User: How does an antibody grip a surface that mixes exposed aromatic rings and prolines with charged side chains, covering the greasy parts without stranding a charge? The target is a bacterial S-adenosylhomocysteine hydrolase, possibly just one domain of it.

Target sequence: MILRDKLRKALGRKRANVFLRADFEKLGSNAQLSRALRNLVDEGAVVKIGVGVYAKAKRSALSGKPIPVEPVEFLAPEALKKLGVKVYPSRRTAEYNAGQTTQIPAGAVINTGNRRISRKLGFGPKTIEYENNYNRPTGVDRRPAR

Starting antibody Fv: VH: QVQLTESGPGLVAPSQSLSITCTVSGFSFTGTIDHWVRQPPGKGLEWLVVIAGTWLEYYNSALKSRLSISKDNSKSQVFLKMNSLQTDDTAMYYCARSYSMEYWGQGTTLTVSS VL: DIELTQSPATLSVTPGDSVSLSCRASQSVDDNLHWYQQKSHESPRLLIKYASTLESGIPSRFSGSGSGTDFTLSINSVETEDFGMYFCQQSSNYRFTFGGGTKLEIK

Here is the predicted structure of the unmutated complex.
């Protein structure tokens, strides 16, 4: 069984819709894994949402092109967990939950606490925003849901 | 395997607040997507709120001023709070897990009555 | 919010009949539409996700089709355990709205 087929079978058994390249490093050489992942991307079985981060794909009803099966905002929590990134509720979410505002938070802003994280996660025009205590973000609202 | 169990007060008076807990077993509990859904007696399903991880929250627009959701990953619990209860908040309350709600609890009944 | 209109409200059939249930969205949801079955005194059960993907463990007599605004759940040769409520639900706008439901009942 070629590595692409092993990888497709392994992905089909998993409930999670997001995967790291690192999850499959033991299935073959770096060159084999890179080729297998590229082939799955070309087939539309997965899409890349960050460096070494992939999502299960579906076909867009509008474009016919591969897109993540879930919005990247909903994939980000599991992706960041797999990357070992500790995350917290955004300041706007915490304010809303504490009753300090009636404004519903829009989009995904992820608080990384005292750590500065610059890892890019996204697909197409949508990227995950981060806030942290180093730069004291000014409360930039995320753009609308998909 | 995976089991979701709701627990709540059963009966509350109008204008009071509701707190319901969903306890999840048999599932790894970080980065999960969790919903609350209710069903008034003899009626359809009404989605209330979703939380992804501990921070991404979206609410039913009509109920947003009265709802909050949170979770405690160390206890594998998801919480719903609803304020200013009225008699038409009487319903079965369900928790559900995953984006397309693959897992459901058995529900817990809330009756709002004097 | 996106509204989902299910029709018919009630569908009376004899076991063995093949049926189609309709769900119409007030605006495009692409394929972000899911179908649930709820039997009397039970929790809802996912049947179909993303318009046409059959959930594991669901009999192959169930199928889903459509995209955009018009969706269909089909049951080929209805069995006695299939009677109950059927709900569609959309997930395209971070609101997980349900339709009003179709009751499938024995004729």
């Amino acid at each position: 069984m070629i590595l692409r087929d092993k990888l497709r079978k392994a992905l089909g058994r998993k409930r999670a819709n997001v995967f790291l390249r690192a999850d499959f490093e033991k299935l073959g050489s770096n060159a084999q894994l890179s080729r297998a992942l590229r082939n799955l991307v070309d087939e539309g079985a997965v899409v890349k949402i960050g460096v070494g981060v992939y999502a299960k794909a579906k076909r867009s009803a509008l474009s016919g092109k591969p897109i993540p099966v879930e919005p990247v905002e909903f994939l980000a929590p599991e992706a960041l967990k797999k990357l070992g990134v500790k995350v917290y509720p955004s300041r706007r979410t915490a304010e809303y939950n504490a009753g300090q505002t009636t404004q519903i938070p829009a989009g995904a802003v992820i608080n990384t606490g005292n750590r500065r994280i610059s890892r890019k996660l996204g697909f197409g025009p949508k990227t995950i925003e981060y806030e942290n205590n180093y730069n004291r973000p000014t409360g930039v609202d995320r753009r609308p849901a998909r | 395997q995976v089991q979701l169990t709701e627990s709540g007060p059963g009966l509350v008076a109008p204008s009071q607040s509701l707190s319901i807990t969903c306890t999840v077993s048999g599932f790894s509990f970080t980065g999960t997507i969790d919903h609350w859904v209710r069903q008034p007696p003899g009626k359809g399903l009404e989605w209330l709120v979703v939380i992804a991880g501990t921070w991404l929250e979206y609410y039913n627009s009509a109920l947003k001023s009265r709802l909050s959701i949170s979770k405690d990953n160390s206890k594998s619990q998801v919480f719903l709070k609803m304020n200013s209860l009225q008699t038409d908040d009487t319903a079965m309350y369900y928790c559900a897990r995953s984006y397309s709600m693959e897992y459901w609890g058995q529900g817990t009944t809330l009756t709002v009555s004097s | 919010d996106i509204e989902l209109t299910q029709s018919p409200a009630t569908l009376s059939v004899t076991p063995g009949d093949s049926v189609s249930l309709s769900c119409r969205a007030s605006q495009s949801v692409d394929d972000n539409l899911h179908w649930y079955q709820q039997k009397s005194h039970e929790s809802p059960r996912l049947l179909i996700k993303y318009a046409s993907t059959l959930e594991s463990g669901i009999p192959s007599r169930f199928s889903g089709s459509g995209s955009g605004t018009d969706f269909t759940l089909s049951i080929n040769s209805v069995e006695t355990e299939d009677f109950g409520m059927y709900f569609c639900q959309q997930s395209s706008n971070y609101r997980f709205t349900f339709g009003g439901g179709t009751k499938l009942e024995i004729k």

Advisor: It needs to match both shape and polarity, patch by patch. Every structure and outcome here is computed, and none is measured. Numbering runs sequentially along each chain; antibody residues are marked heavy or light, and the rest belong to the target.

User: What does heavy I33R+L56E do to the starting design?

Advisor: The modelled interaction gets much weaker, and no reliable pose emerges. Heavy Ile33 in CDR-H1 and heavy Leu56 in CDR-H2 both lie against Phe74, the latter also meeting Glu73. Charges probably suit this ring poorly, though neither change is tested alone.

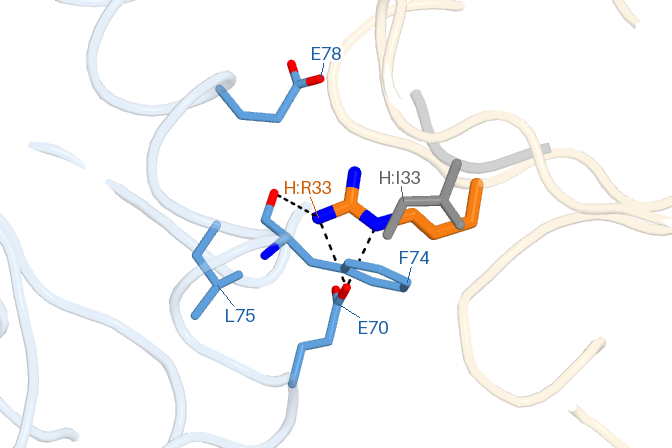
Heavy I33R near Glu70, Phe74 and Glu78, with the old side chain gray, the new one orange and target residues blue. Only one of the repeated predictions is pictured each time, with dashes for its possible hydrogen bonds; some don't hold up in repeat predictions, and the text doesn't count them.

User: And light N32G?

Advisor: Performance in silico stays about level. Glycine gives up the hydrogen bond from light Asn32, in CDR-L1, to Lys58, so that bond seems dispensable.

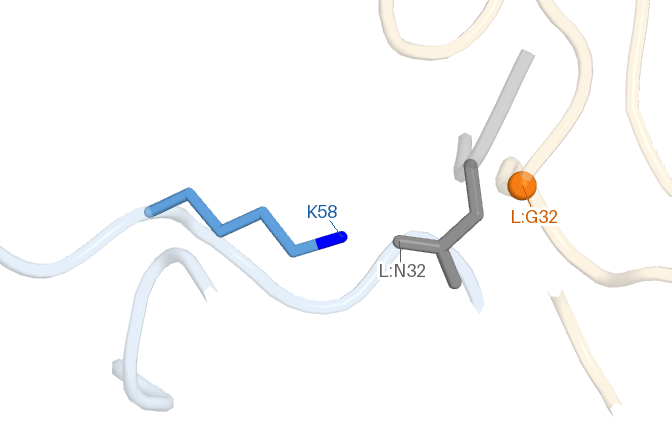
Light N32G beside Lys58.

User: How does heavy Y59K fare?

Advisor: The modelled interaction hardly changes. Heavy Tyr59 in CDR-H2 rests against Tyr96, whereas lysine finds no lasting partner. That aromatic contact apparently adds little.

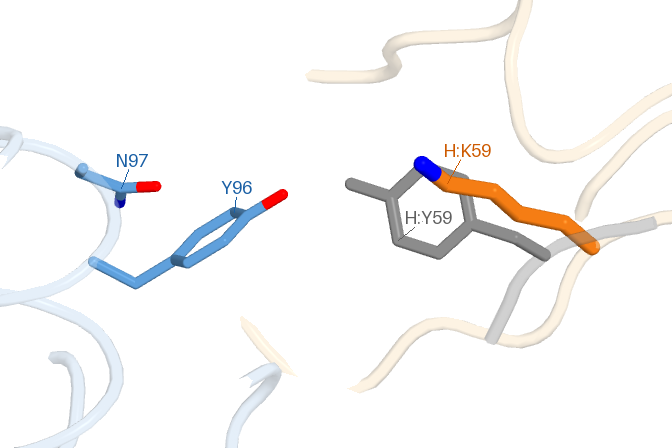
Heavy Y59K near Tyr96 and Asn97.

User: What about light D30G+Y50L?

Advisor: It underperforms badly in silico, with no dependable pose. Light Asp30 normally touches Leu62, while light Tyr50 in CDR-L2 lies along Lys58 and hydrogen-bonds to the Val69 backbone. Leucine cannot make that bond and glycine has no side chain, so either loss could matter.

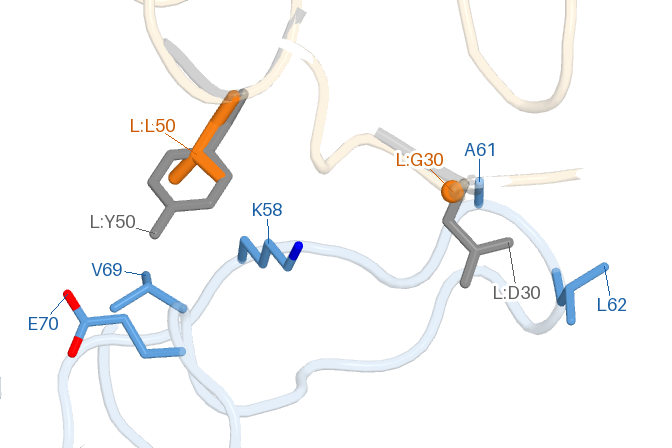
Light D30G+Y50L laid onto the earlier pose, with Lys58, Leu62 and Val69.

User: What happens with light D31Q?

Advisor: The modelled interaction gets far weaker, and the pose becomes uncertain. Light Asp31 in CDR-L1 forms a salt bridge with Lys58. Glutamine is polar but longer and neutral, which suggests that a well-placed negative charge matters here.

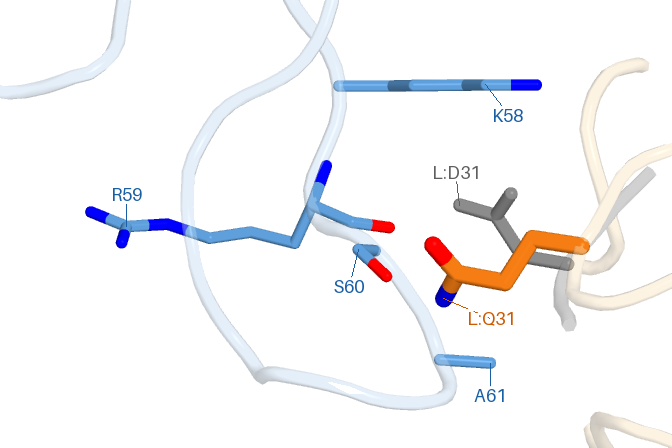
Light D31Q near Lys58, Arg59, Ser60 and Ala61.

User: And light S92T?

Advisor: This design underperforms in silico. Neither serine nor threonine at this CDR-L3 position keeps a contact with the target, so the contacts leave the decline unexplained.

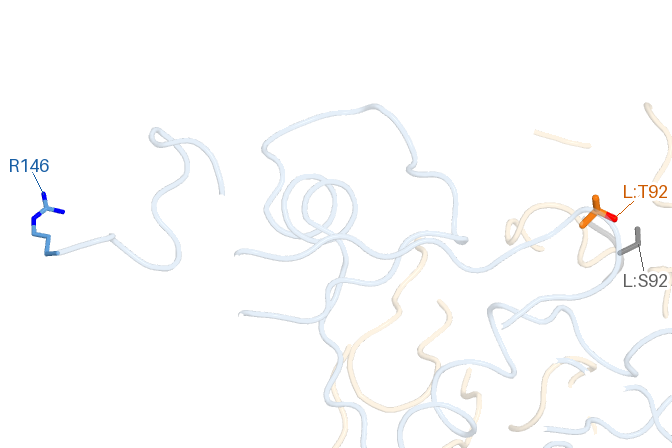
Light S92T with Arg146.

User: What does light Y94T do?

Advisor: It performs about as well as the start in silico. Light Tyr94 in CDR-L3 covers Pro71, Glu73 and Phe74 and hydrogen-bonds to Glu73 and Lys126. Threonine keeps none of this, although a new bond from the heavy Gly31 backbone to Glu78 may compensate.

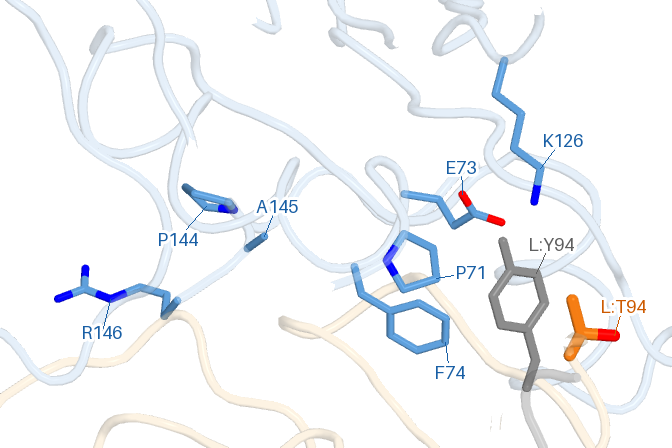
Light Y94T near Pro71, Glu73, Phe74 and Lys126.

User: How about light S92N?

Advisor: The modelled interaction weakens. Asparagine also lacks a stable partner, while heavy Thr30 loses Lys81 and heavy Trp55 loses Val87. Both replacements for light Ser92 are larger, so the loop may need a small residue.

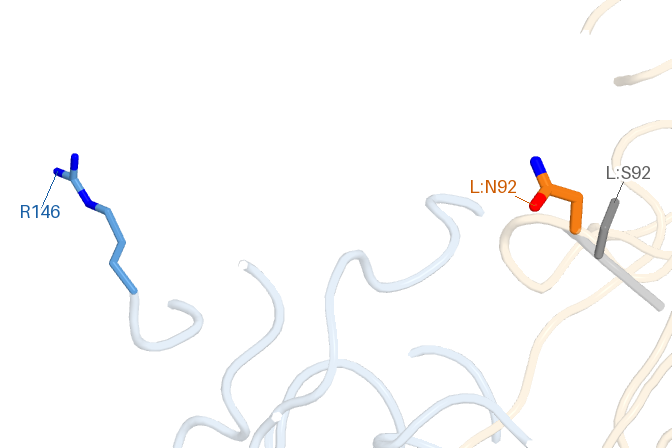
Light S92N with Arg146.

User: And heavy L56F?

Advisor: It underperforms the start in silico. Phenylalanine keeps leucine's contact with Glu73 but misses Phe74, as heavy Val50 now does too. Heavy Lys64 gains a bond to the Tyr96 backbone, yet the bulkier ring seems to disturb the fit around Phe74.

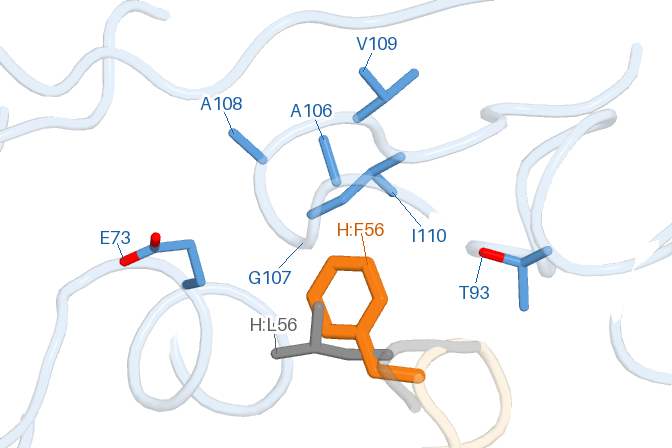
Heavy L56F near Glu73, Thr93 and Ile110.

User: What comes of heavy G31L?

Advisor: There is little difference in silico. Heavy Gly31 in CDR-H1 only grazes Pro77 and Glu78. Leucine establishes no contact of its own, and heavy Thr30 slips off Lys81. The start remains the current lead.

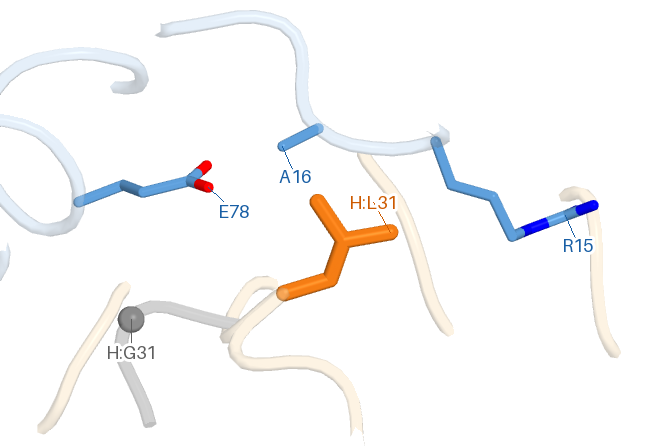
Heavy G31L, the old binder laid onto the new pose, with Arg15, Ala16 and Glu78.

User: What about heavy E57I?

Advisor: The modelled interaction gets stronger, making this the current lead. Heavy Glu57 in CDR-H2 hydrogen-bonds to Asn97, whereas isoleucine merely brushes Thr93 and Asn97. Perhaps holding an acid here costs more than its bond repays.

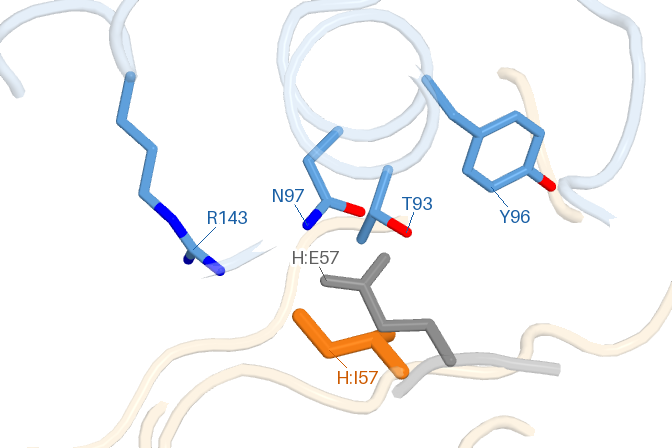
Heavy E57I near Thr93, Tyr96 and Asn97.

User: How does heavy Y99I do on that background?

Advisor: It underperforms the current lead by a wide margin in silico. Isoleucine at this CDR-H3 position still meets Glu70, Pro71 and Phe74, but the pose shifts. Despite new hydrogen bonds to Glu78 and Tyr96, heavy Val50 loses Phe74, heavy Trp55 loses Ile110 and heavy Leu56 loses Glu73. Tyrosine's flat ring may set the docking geometry.

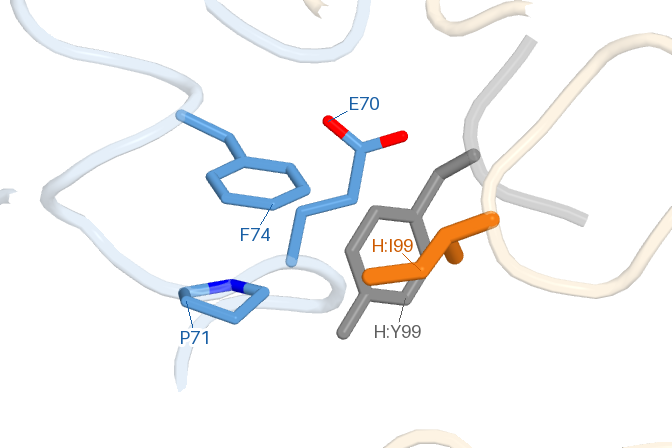
Heavy Y99I against Glu70, Pro71 and Phe74.

User: And heavy W55F + light Y94K?

Advisor: The pair outperforms the current lead in silico and replaces it. Heavy Phe55 in CDR-H2 keeps tryptophan's contacts with Pro77, Val87, Pro89 and Ile110, and also reaches Tyr88. Light Lys94 trades tyrosine's packing and hydrogen bond for a salt bridge with Glu73, which heavy Tyr58 now also bonds to. A compact ring and a complementary charge are both plausible benefits, but their shares cannot be separated.

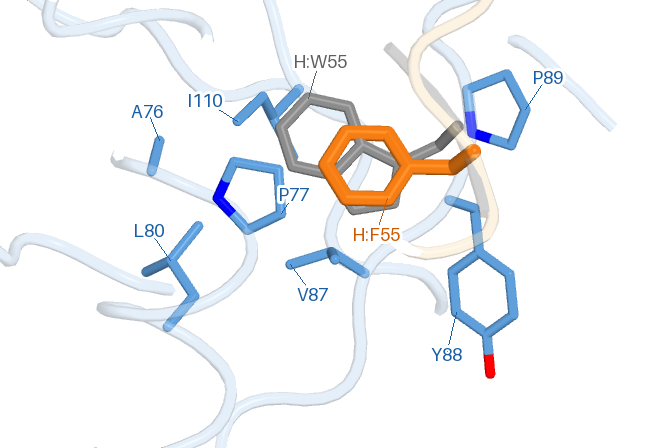
Heavy W55F with Pro77, Val87, Tyr88, Pro89 and Ile110.

User: What does heavy G31A+G53Y do?

Advisor: The modelled interaction is essentially unchanged. Heavy Ala31 touches Glu78 where glycine offers a backbone bond. Heavy Tyr53 in CDR-H2 covers Pro77, Lys81 and Val87, where glycine only skims Pro77. New hydrogen bonds appear elsewhere, but heavy Phe55 loses Pro77 and Ile110 and heavy Val50 loses Phe74, so gains and losses may cancel.

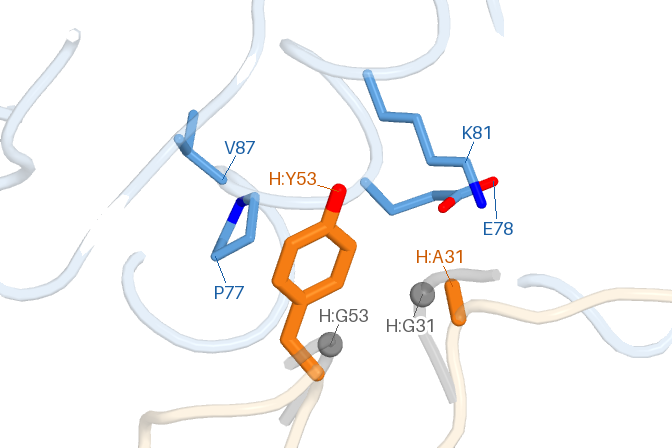
Heavy G31A+G53Y near Pro77, Glu78, Lys81 and Val87.

User: And heavy I57K?

Advisor: A stronger modelled interaction makes this the current lead. Lysine lies against Asn97, which isoleucine hardly reaches. Bonds form from the heavy Phe55 backbone to Asn97, heavy Lys64 to the Tyr96 backbone and light Asp31 to the Ala61 backbone, while some packing elsewhere is lost. Those bonds also appear with heavy G31A+G53Y, so they hardly explain the gain alone. The order of glutamate, isoleucine and lysine suggests a preference for positive charge, though no salt bridge shows.

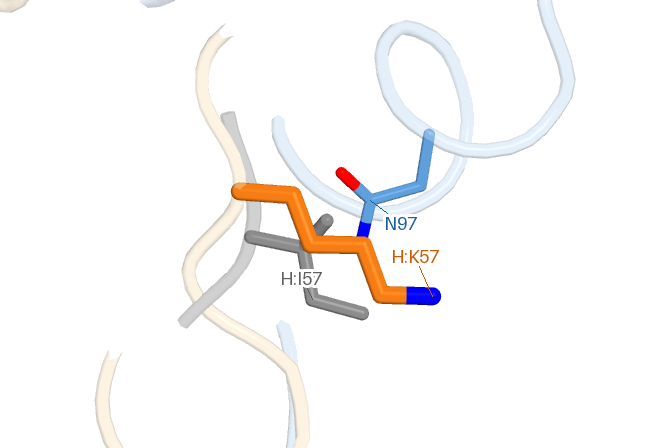
Heavy I57K beside Asn97.

User: What about heavy Y103W?

Advisor: It roughly ties the current lead in silico. Tryptophan at this CDR-H3 position settles against Arg15, which tyrosine only grazes in the current lead. Aromatic rings can pair well with arginine, but this contact seems to add little.

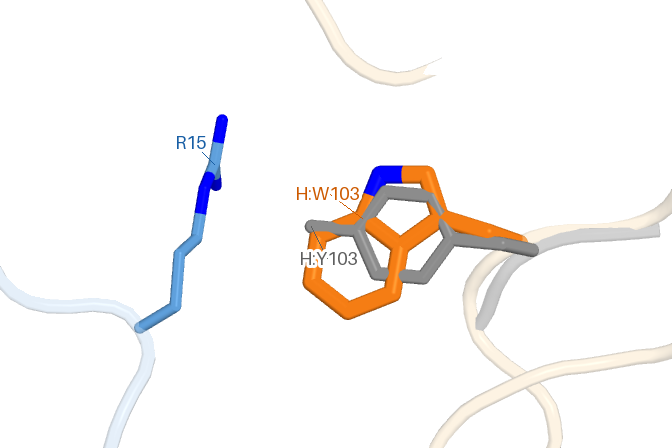
Heavy Y103W beside Arg15.

User: How does heavy T30I+Y58V fare?

Advisor: The modelled interaction gets much weaker. Heavy Thr30 in CDR-H1 hydrogen-bonds to Glu78 and Lys81, which isoleucine cannot do. Heavy Tyr58 in CDR-H2 spans Phe74, Tyr96 and Ile104, whereas valine retains only Ile104, and light Lys94 loses its own contact there. Either change could be responsible.

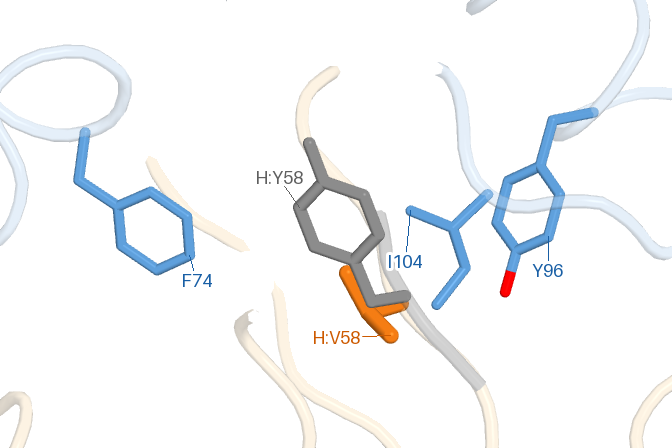
Heavy Y58V near Phe74, Tyr96 and Ile104.

User: Which design is best overall?

Advisor: The one carrying heavy W55F+E57K + light Y94K. It far outperforms the start in silico, with a confidently predicted interface.

Final sequence: VH: QVQLTESGPGLVAPSQSLSITCTVSGFSFTGTIDHWVRQPPGKGLEWLVVIAGTFLKYYNSALKSRLSISKDNSKSQVFLKMNSLQTDDTAMYYCARSYSMEYWGQGTTLTVSS VL: DIELTQSPATLSVTPGDSVSLSCRASQSVDDNLHWYQQKSHESPRLLIKYASTLESGIPSRFSGSGSGTDFTLSINSVETEDFGMYFCQQSSNKRFTFGGGTKLEIK

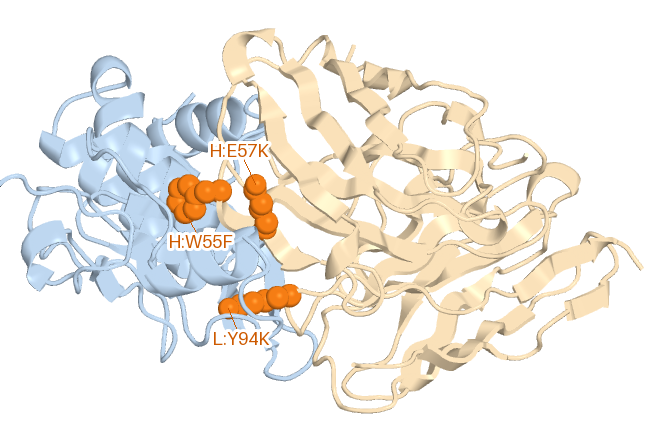
The final complex, target pale blue and antibody pale orange, with side chains that differ from the start as orange spheres.

User: So what does this target want from a binder?

Advisor: The predictions favor hydrophobic and aromatic cover around Phe74, from heavy Ile33, Ala52, Tyr58 and Tyr99, with heavy Phe55 on Val87, Tyr88 and Pro89. They favor an acid facing Lys58, supplied by light Asp31. The clearest single-change evidence is for heavy Tyr99 and light Asp31. Light Tyr50 and heavy Thr30 add hydrogen bonds that look worth keeping, though each is changed only as part of a pair.

Beside Asn97, heavy position 57 does best with lysine. Lysine also suits light position 94, although in the final model it rests on Ile104, so its Glu73 salt bridge is uncertain.

The predictions disfavor neutralizing light Asp31, swapping the heavy Tyr99 ring for isoleucine, enlarging heavy Leu56 or light Ser92, and placing charges at heavy positions 33 and 56 together. Extra contact alone, as at Arg15, brings no clear predicted gain.